Designing a minibinder against a bacterial STAS/SEC14 domain-containing protein

The starting design is a 63-residue minibinder with three helices, and its target is a bacterial STAS/SEC14 domain-containing protein. All structures and binding outcomes here are computed, and none comes from an experiment.

Target sequence: MTNTITIMPETNATTLFVHLHDTISVDDYIQFFDTPVRAIQQKNGWYNLLVYYDRDFKGWSEQAAALSFKCITDIGSTARRLAYVSPPDQRILLMKMMRPIIKAETRYFNLEDLDDAIAWMQAYRPETR

Starting binder sequence: MSELLKRQEKAFEEVRKDGKVDKKVIKKLEREVKRKIKESKSEEEAIMKILKVYFDHFPPYFL

Predicted complex (target, then binder):
């Protein structure tokens, strides 16, 4: 059985890159998203995130969705860049409505622009205070 | 606090232009968000309440 979240090899000390497919289980959310993003945030006081939505992505289990809300309320204000690659239309809607209340720079990209999204994340420079 | 409301109203206007969302849903969300801003004593409180409004309407896509 294939995991519903895959940590992408571009992931580094400040930025989590994840590939989502199928219905996200609570166990995969905890192991491959929640734990790693919280560890990055704990070490740096901030984090960047790229979420790549596969064509077979179907959404979130209710339990995973509830934990993701708690994660956002716990550490979402410390995100600095968020990239959504090939997101569902409703996620784009949510991104647009949330821009005024989210501190992070947020962009969405089409599937063919995955390399552009990765480059945008890799261009981030935190040294400016 | 009025800057938050102004920015939020611009976001809803952009979503209405897309035409991909039922206008009744947008109106309902806008009314709820305005109320949360008005009742809150700080921007931080308003943001947390607005997040809850969006989560209640879009839980499968919140992340």
């Amino acid at each position: 059985m294939t995991n519903t979240i895959t940590i992408m090899p571009e992931t580094n000390a400040t930025t989590l890159f994840v590939h989502l497919h199928d219905t996200i289980s609570v166990d995969d959310y905890i192991q491959f998203f929640d734990t790693p993003v919280r560890a990055i945030q704990q070490k740096n006081g901030w984090y960047n995130l790229l979420v790549y939505y596969d064509r077979d992505f179907k959404g979130w289990s209710e339990q995973a969705a509830a934990l993701s809300f708690k994660c956002i309320t716990d550490i979402g204000s410390t995100a600095r860049r968020l990239a959504y690659v090939s997101p569902p239309d409703q996620r784009i809607l949510l991104m647009k409505m949330m821009r005024p209340i989210i501190k992070a720079e947020t962009r969405y990209f089409n599937l063919e622009d995955l390399d552009d999204a990765i480059a945008w994340m890799q261009a981030y420079r935190p040294e400016t205070r | 606090m009025s800057e938050l409301l102004k920015r939020q109203e611009k976001a809803f206007e952009e979503v209405r232009k897309d035409g991909k969302v039922d206008k009744k849903v947008i109106k309902k969300l806008e009314r709820e968000v305005k109320r949360k801003i008005k009742e809150s004593k700080s921007e931080e409180e308003a943001i947390m309440k607005i997040l809850k409004v969006y989560f209640d309407h879009f839980p499968p896509y919140f992340l």

The binder sits on a largely hydrophobic, helical surface. Its first helix runs along target L93, K96, M97 and P100, with binder Q8 hydrogen-bonding to the backbone of target M97. Its third helix lays I47, L51, Y54 and F55 across a patch extending from target I101 to F69. The tail that follows reaches target W60 and Y53 through backbone hydrogen bonds. Each design below is compared with its parent, the best design up to that point.

1. E14→Y is expected to reduce affinity. In the binder's first helix, the glutamate only grazes target K96, whereas the tyrosine packs against it. Losing a negative charge near the lysine may cost more than the ring provides. The parent is kept.

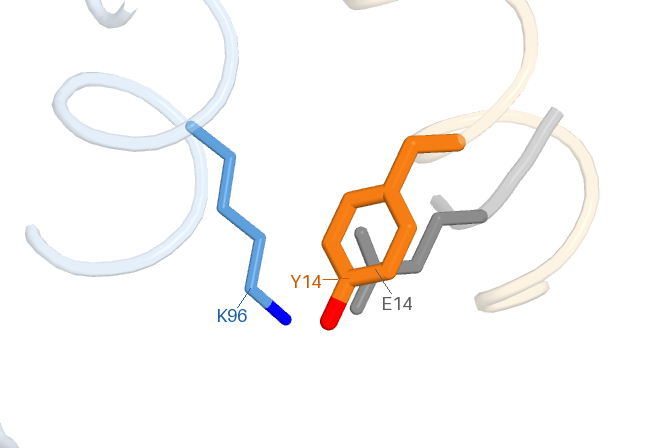
E14→Y beside target K96, with the old side chain in gray, the new one in orange and the target in blue. The close-ups each come from a single predicted structure, whose polar contacts are dashed; the description keeps to bonds found in a majority of the models.

2. V21→P is predicted to leave binding about the same, and is not adopted. Both residues reach target L93 from the loop after the first helix, so either small nonpolar side chain seems adequate. Farther away, binder F55 trades target A65 for I72 and L94, and binder P60 loses its backbone hydrogen bond.

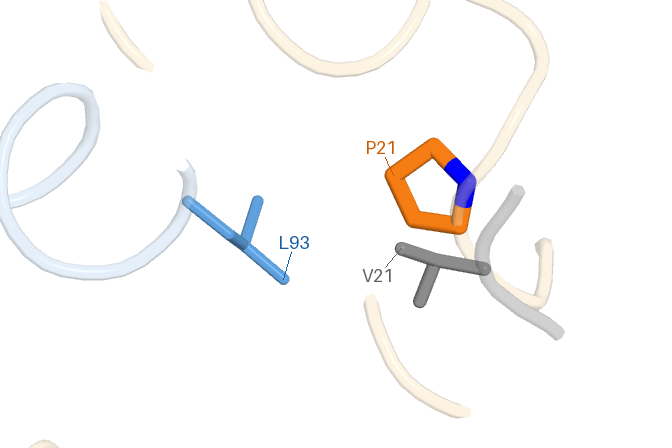
V21→P next to target L93.

3. V15→W is predicted to destabilize the complex severely, so the parent stays. The valine in the first helix fits against target L93 and K96. With tryptophan, the binder has no reliable placement and its new contacts cannot be read. The bulky indole probably lacks room.

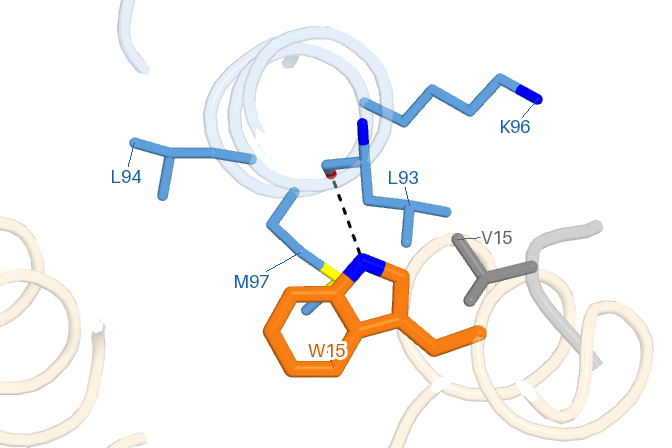
V15→W with target L93, L94, K96 and M97.

4. L4→A/Y61→T/F62→D is expected to reduce affinity greatly and is discarded. Near the binder's N-terminus, alanine gives up leucine's faint contact with target P100 and I101. In the tail, Y61 lies on target P88 and Q90, while threonine instead packs on target W60 and hydrogen-bonds to it, backbone to backbone. Aspartate abandons F62's contacts with target F69 and I72 and only brushes P88 and R91. Exchanging both rings for small polar groups may be costly, but no single mutation can be blamed.

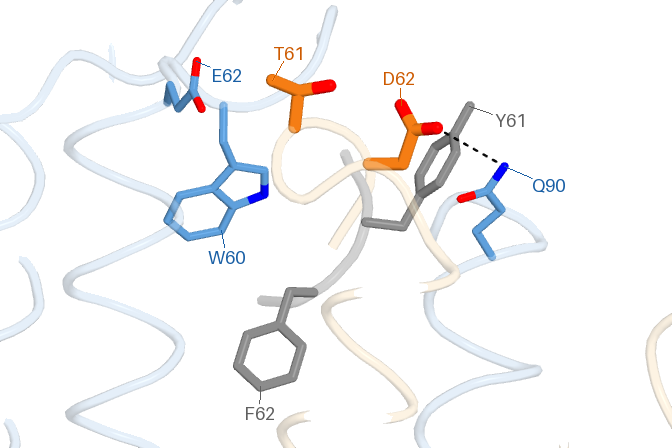
Y61→T/F62→D near target W60, E62 and Q90, with the old binder overlaid on the new pose.

5. Y54→F has no clear effect on predicted affinity, and the tyrosine stays. This third-helix ring remains on target L94, M97 and M98, but loses contact with I101 and the hydrogen bond to the M97 backbone. The ring therefore appears to matter more than its hydroxyl.

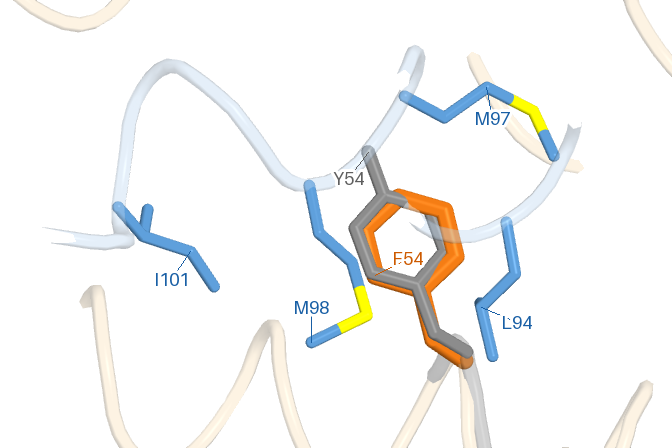
Y54→F among target L94, M97, M98 and I101.

6. R7→K/F12→W/Y54→E is predicted to diminish binding sharply and is rejected. In the first helix, lysine keeps arginine's contact with target P100 but lies near the like charge of K103, and tryptophan only skims target M97, where F12 packs well. Glutamate at binder position 54 retains M97 alone from the tyrosine's hydrophobic patch. A carboxylate in such nonpolar surroundings is a plausible cause, though all three mutations may contribute.

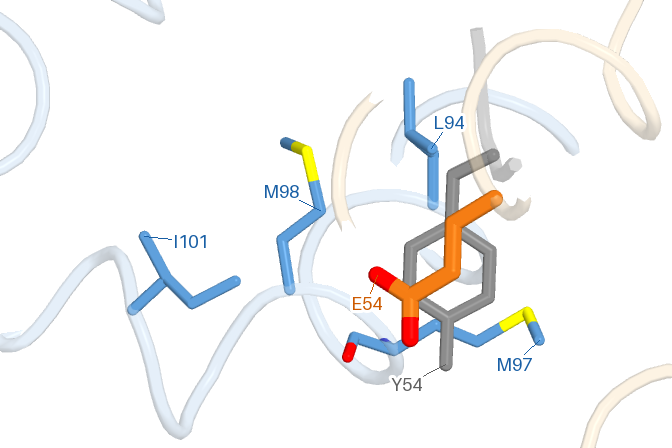
Y54→E facing target L94, M97, M98 and I101.

7. With K20→F, the predicted stability of the complex is essentially unchanged. The lysine, in the binder's first loop, hardly reaches target D89, while phenylalanine rests on both D89 and L93. The added packing may merely offset the loss of a charge complementary to the aspartate. The parent is retained.

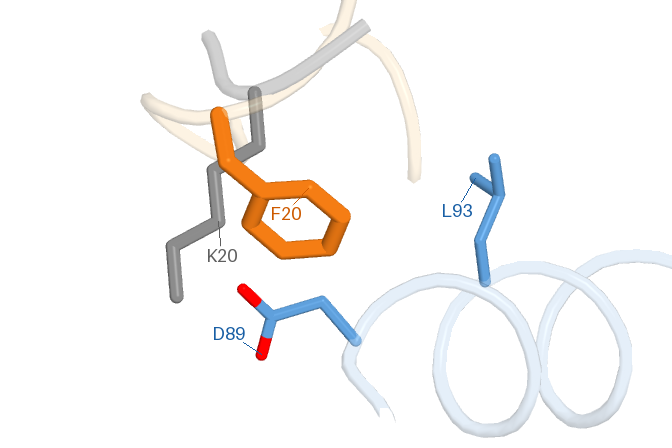
K20→F beside target D89 and L93.

8. Y61→F is expected neither to enhance nor to reduce affinity appreciably, and is not kept. The ring moves from target P88 and Q90 to I72, R91, L94 and M98, while binder F62 leaves target I72 for target L20 and I24. The tail seems to have several comparable arrangements.

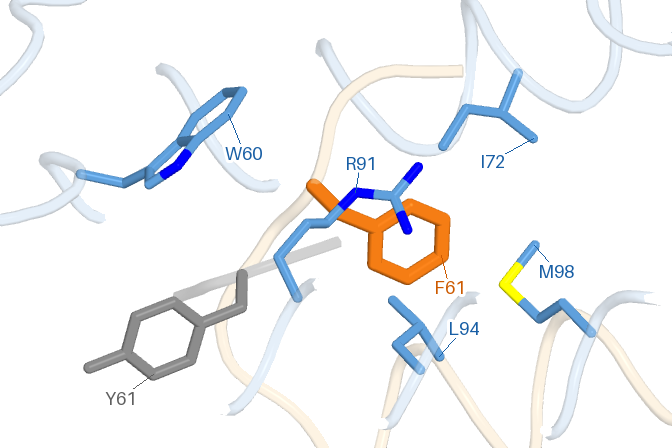
Y61→F with target W60, I72, R91, L94 and M98, the old binder superimposed on the new pose.

9. F62→Q leaves predicted binding much as it is, so the parent stands. Glutamine turns to target Q90, leaving the phenylalanine's place on F69 and I72. Binder F55 picks up target I72 and M98, which may compensate. An aromatic at position 62 thus looks dispensable here.

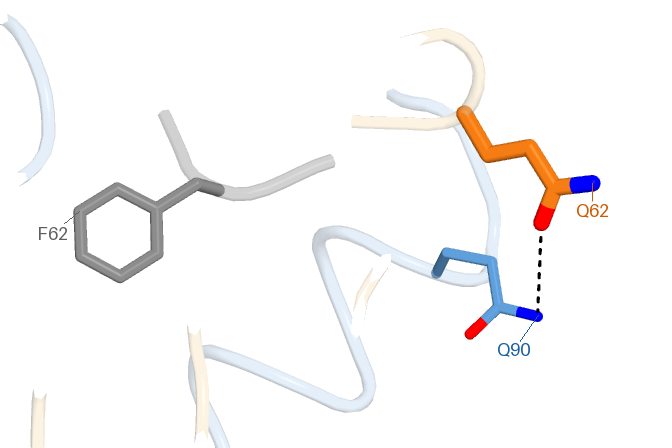
F62→Q near target Q90, with the old binder overlaid on the new pose.

10. I47→K is predicted to boost binding and becomes the parent. Both side chains pack on target I101 from the third helix, and lysine can do so with its hydrocarbon stem while leaving its charge in water. Elsewhere, binder F58 gains target Q90, and binder F62 gains target M98 and a backbone hydrogen bond to W60. The benefit may come from this reseating, since the local contact does not explain it.

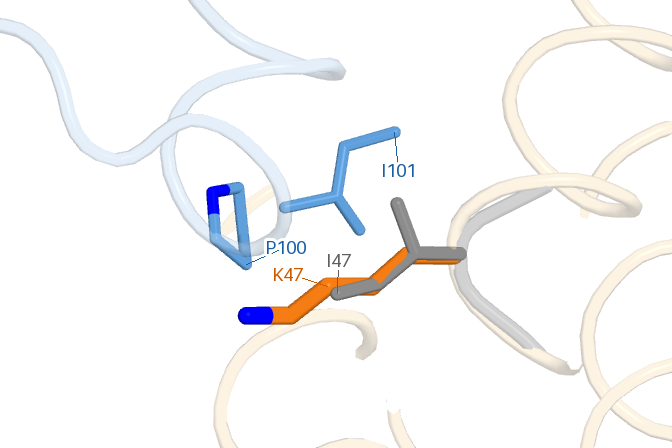
I47→K beside target P100 and I101.

11. F12→I is predicted to destabilize the complex and is dropped. Phenylalanine packs on target M97, which isoleucine scarcely reaches, and binder L51 also loses target F69 and I72. Since the larger tryptophan in design 6 makes poor contact too, shape probably matters more than size here.

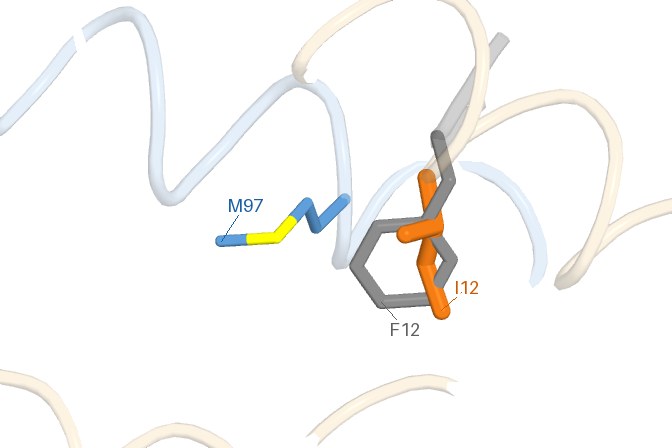
F12→I facing target M97.

12. Q8→I/Y54→F/F62→L is expected to reduce affinity, leaving the parent in place. Isoleucine keeps contact with target P100 but cannot make glutamine's hydrogen bond to the M97 backbone. Binder position 54 again loses target I101. Leucine holds target F69, but gives up F62's packing on I72, L94 and M98 and its backbone bond to W60. Y54→F and a different F62 substitution are each tolerated in the earlier parent, which casts suspicion on Q8→I without isolating it.

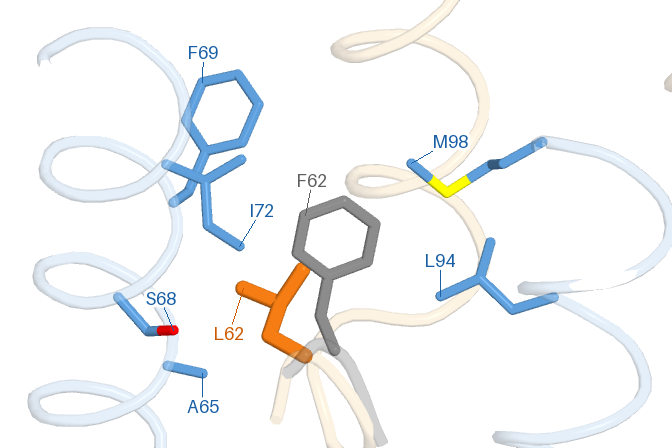
F62→L with target A65, S68, F69, I72, L94 and M98.

13. R7→E/K52→Y/Y61→N is predicted to stabilize the complex, and all three mutations carry forward. Glutamate keeps arginine's contact with target P100 and adds a salt bridge to K103. In the third helix, tyrosine takes over lysine's contact with target F69, pairing ring with ring. Asparagine leaves Y61's place on target P88 and Q90 and makes a backbone-to-backbone hydrogen bond with target W60. Each change is chemically reasonable, but their shares are unknown, and the same backbone bond appears in the much poorer design 4.

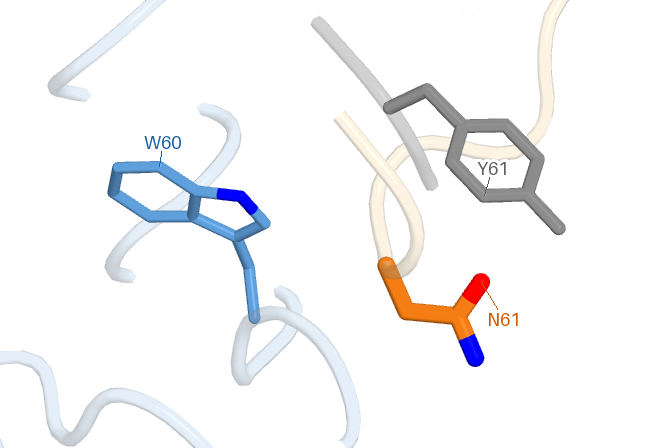
Y61→N next to target W60, with the old binder overlaid on the new pose.

14. R16→L is expected to enhance affinity, giving a new parent. Neither residue makes a lasting target contact from this first-helix position, and binder D18 loses its salt bridge to target K96. The contacts do not account for the gain, which might arise within the binder itself.

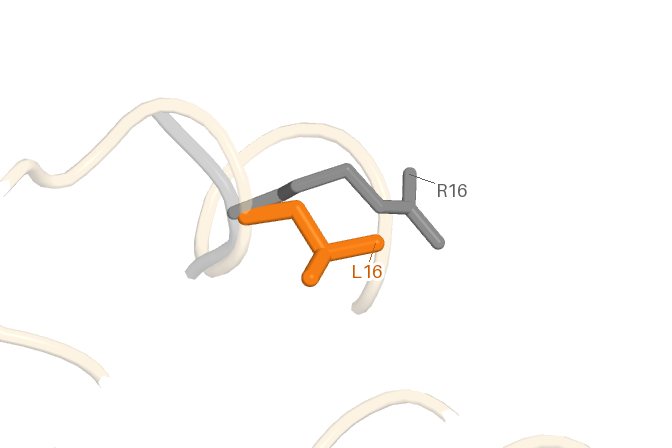
R16→L, with no target residue near enough to be drawn.

15. F55→Y makes little difference to predicted binding and is not adopted. In the third helix, phenylalanine spans target F69, I72, L94 and M98, while tyrosine keeps only F69. The hydroxyl may steer the ring away from the nonpolar patch, though the lost packing carries no evident penalty.

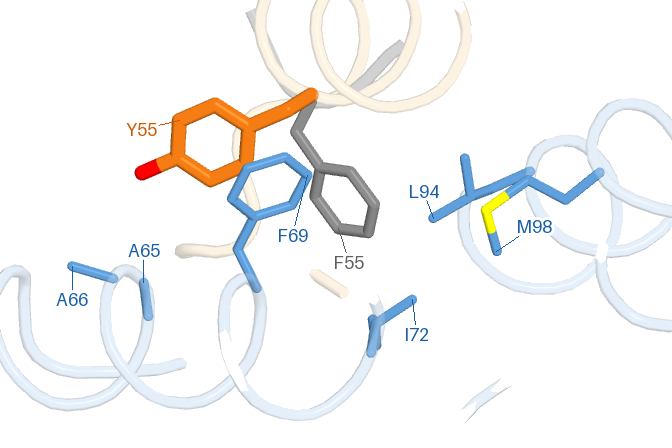
F55→Y among target A65, A66, F69, I72, L94 and M98.

16. F58→I/P60→H/F62→I is predicted to diminish binding, and the parent remains. All three lie in the binder's tail. F58 covers target Q90, L93, L94 and M97, of which isoleucine keeps only L94. Histidine preserves proline's contact with target A65, and I62 packs on target Q90, which F62 now only brushes. Losing the ring at 58 is a likely cost, but replacing the proline may also matter.

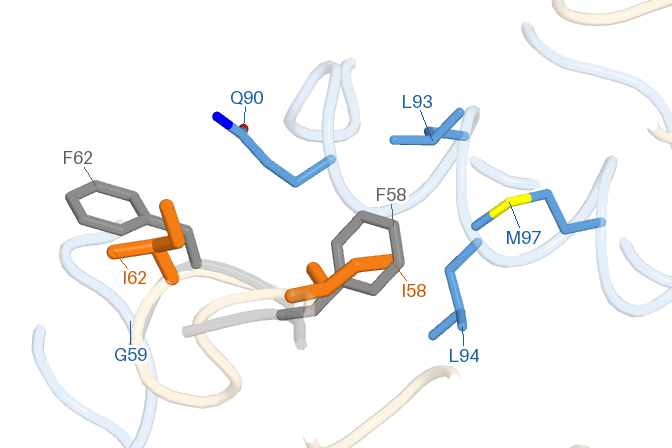
F58→I/F62→I with target G59, Q90, L93, L94 and M97.

17. P60→E is expected to reduce affinity and is not kept. Proline rests on target A65, whereas glutamate packs on target W60 and bonds to it through the backbone. Binder D18 regains its salt bridge to target K96, but binder E7 loses its own to K103, and binder L51 leaves target T73 and M98. Proline's rigidity may help position the tail, which would also fit design 16.

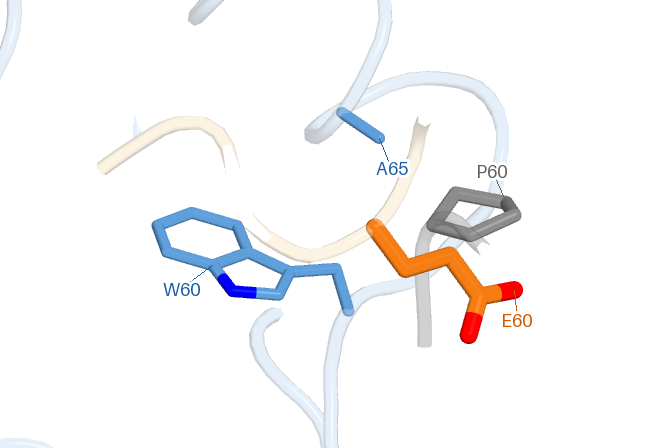
P60→E near target W60 and A65.

The best design overall is design 14, which carries R7→E/R16→L/I47→K/K52→Y/Y61→N and is predicted to bind far better than the starting design, with a confidently modelled interface.

Final binder sequence: MSELLKEQEKAFEEVLKDGKVDKKVIKKLEREVKRKIKESKSEEEAKMKILYVYFDHFPPNFL

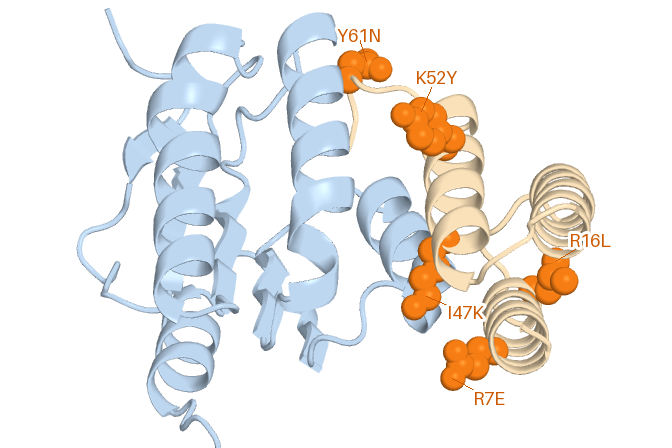
The whole final complex, with the target in pale blue, the binder in pale orange and the side chains that differ from the start as orange spheres.

The predictions favor a binder that covers target L93, L94, M97, M98 and I101 with well-fitted hydrophobic side chains. Binder F12, L51, Y54, F55 and F58 carry much of this packing, with phenylalanine preferred at 12 and either phenylalanine or tyrosine accepted at 54 and 55. Position 15 suits compact valine, and 47 does better with lysine than isoleucine. Around this core, the best model has glutamine at 8 bonding to the target M97 backbone, glutamate at 7 facing target K103, tyrosine at 52 on target F69 and asparagine at 61 beside target W60, the last three supported only as a group. Proline is favored at 60, and leucine at 16 despite lying off the interface.

The predictions argue against tryptophan at binder position 15, isoleucine at 12, tyrosine at 14 and glutamate at 60. Less directly, they discourage a charge at 54, a smaller side chain at 58 and removing both rings at 61 and 62 together. Extra packing at the rim, as at 14 and 20, brings no predicted gain.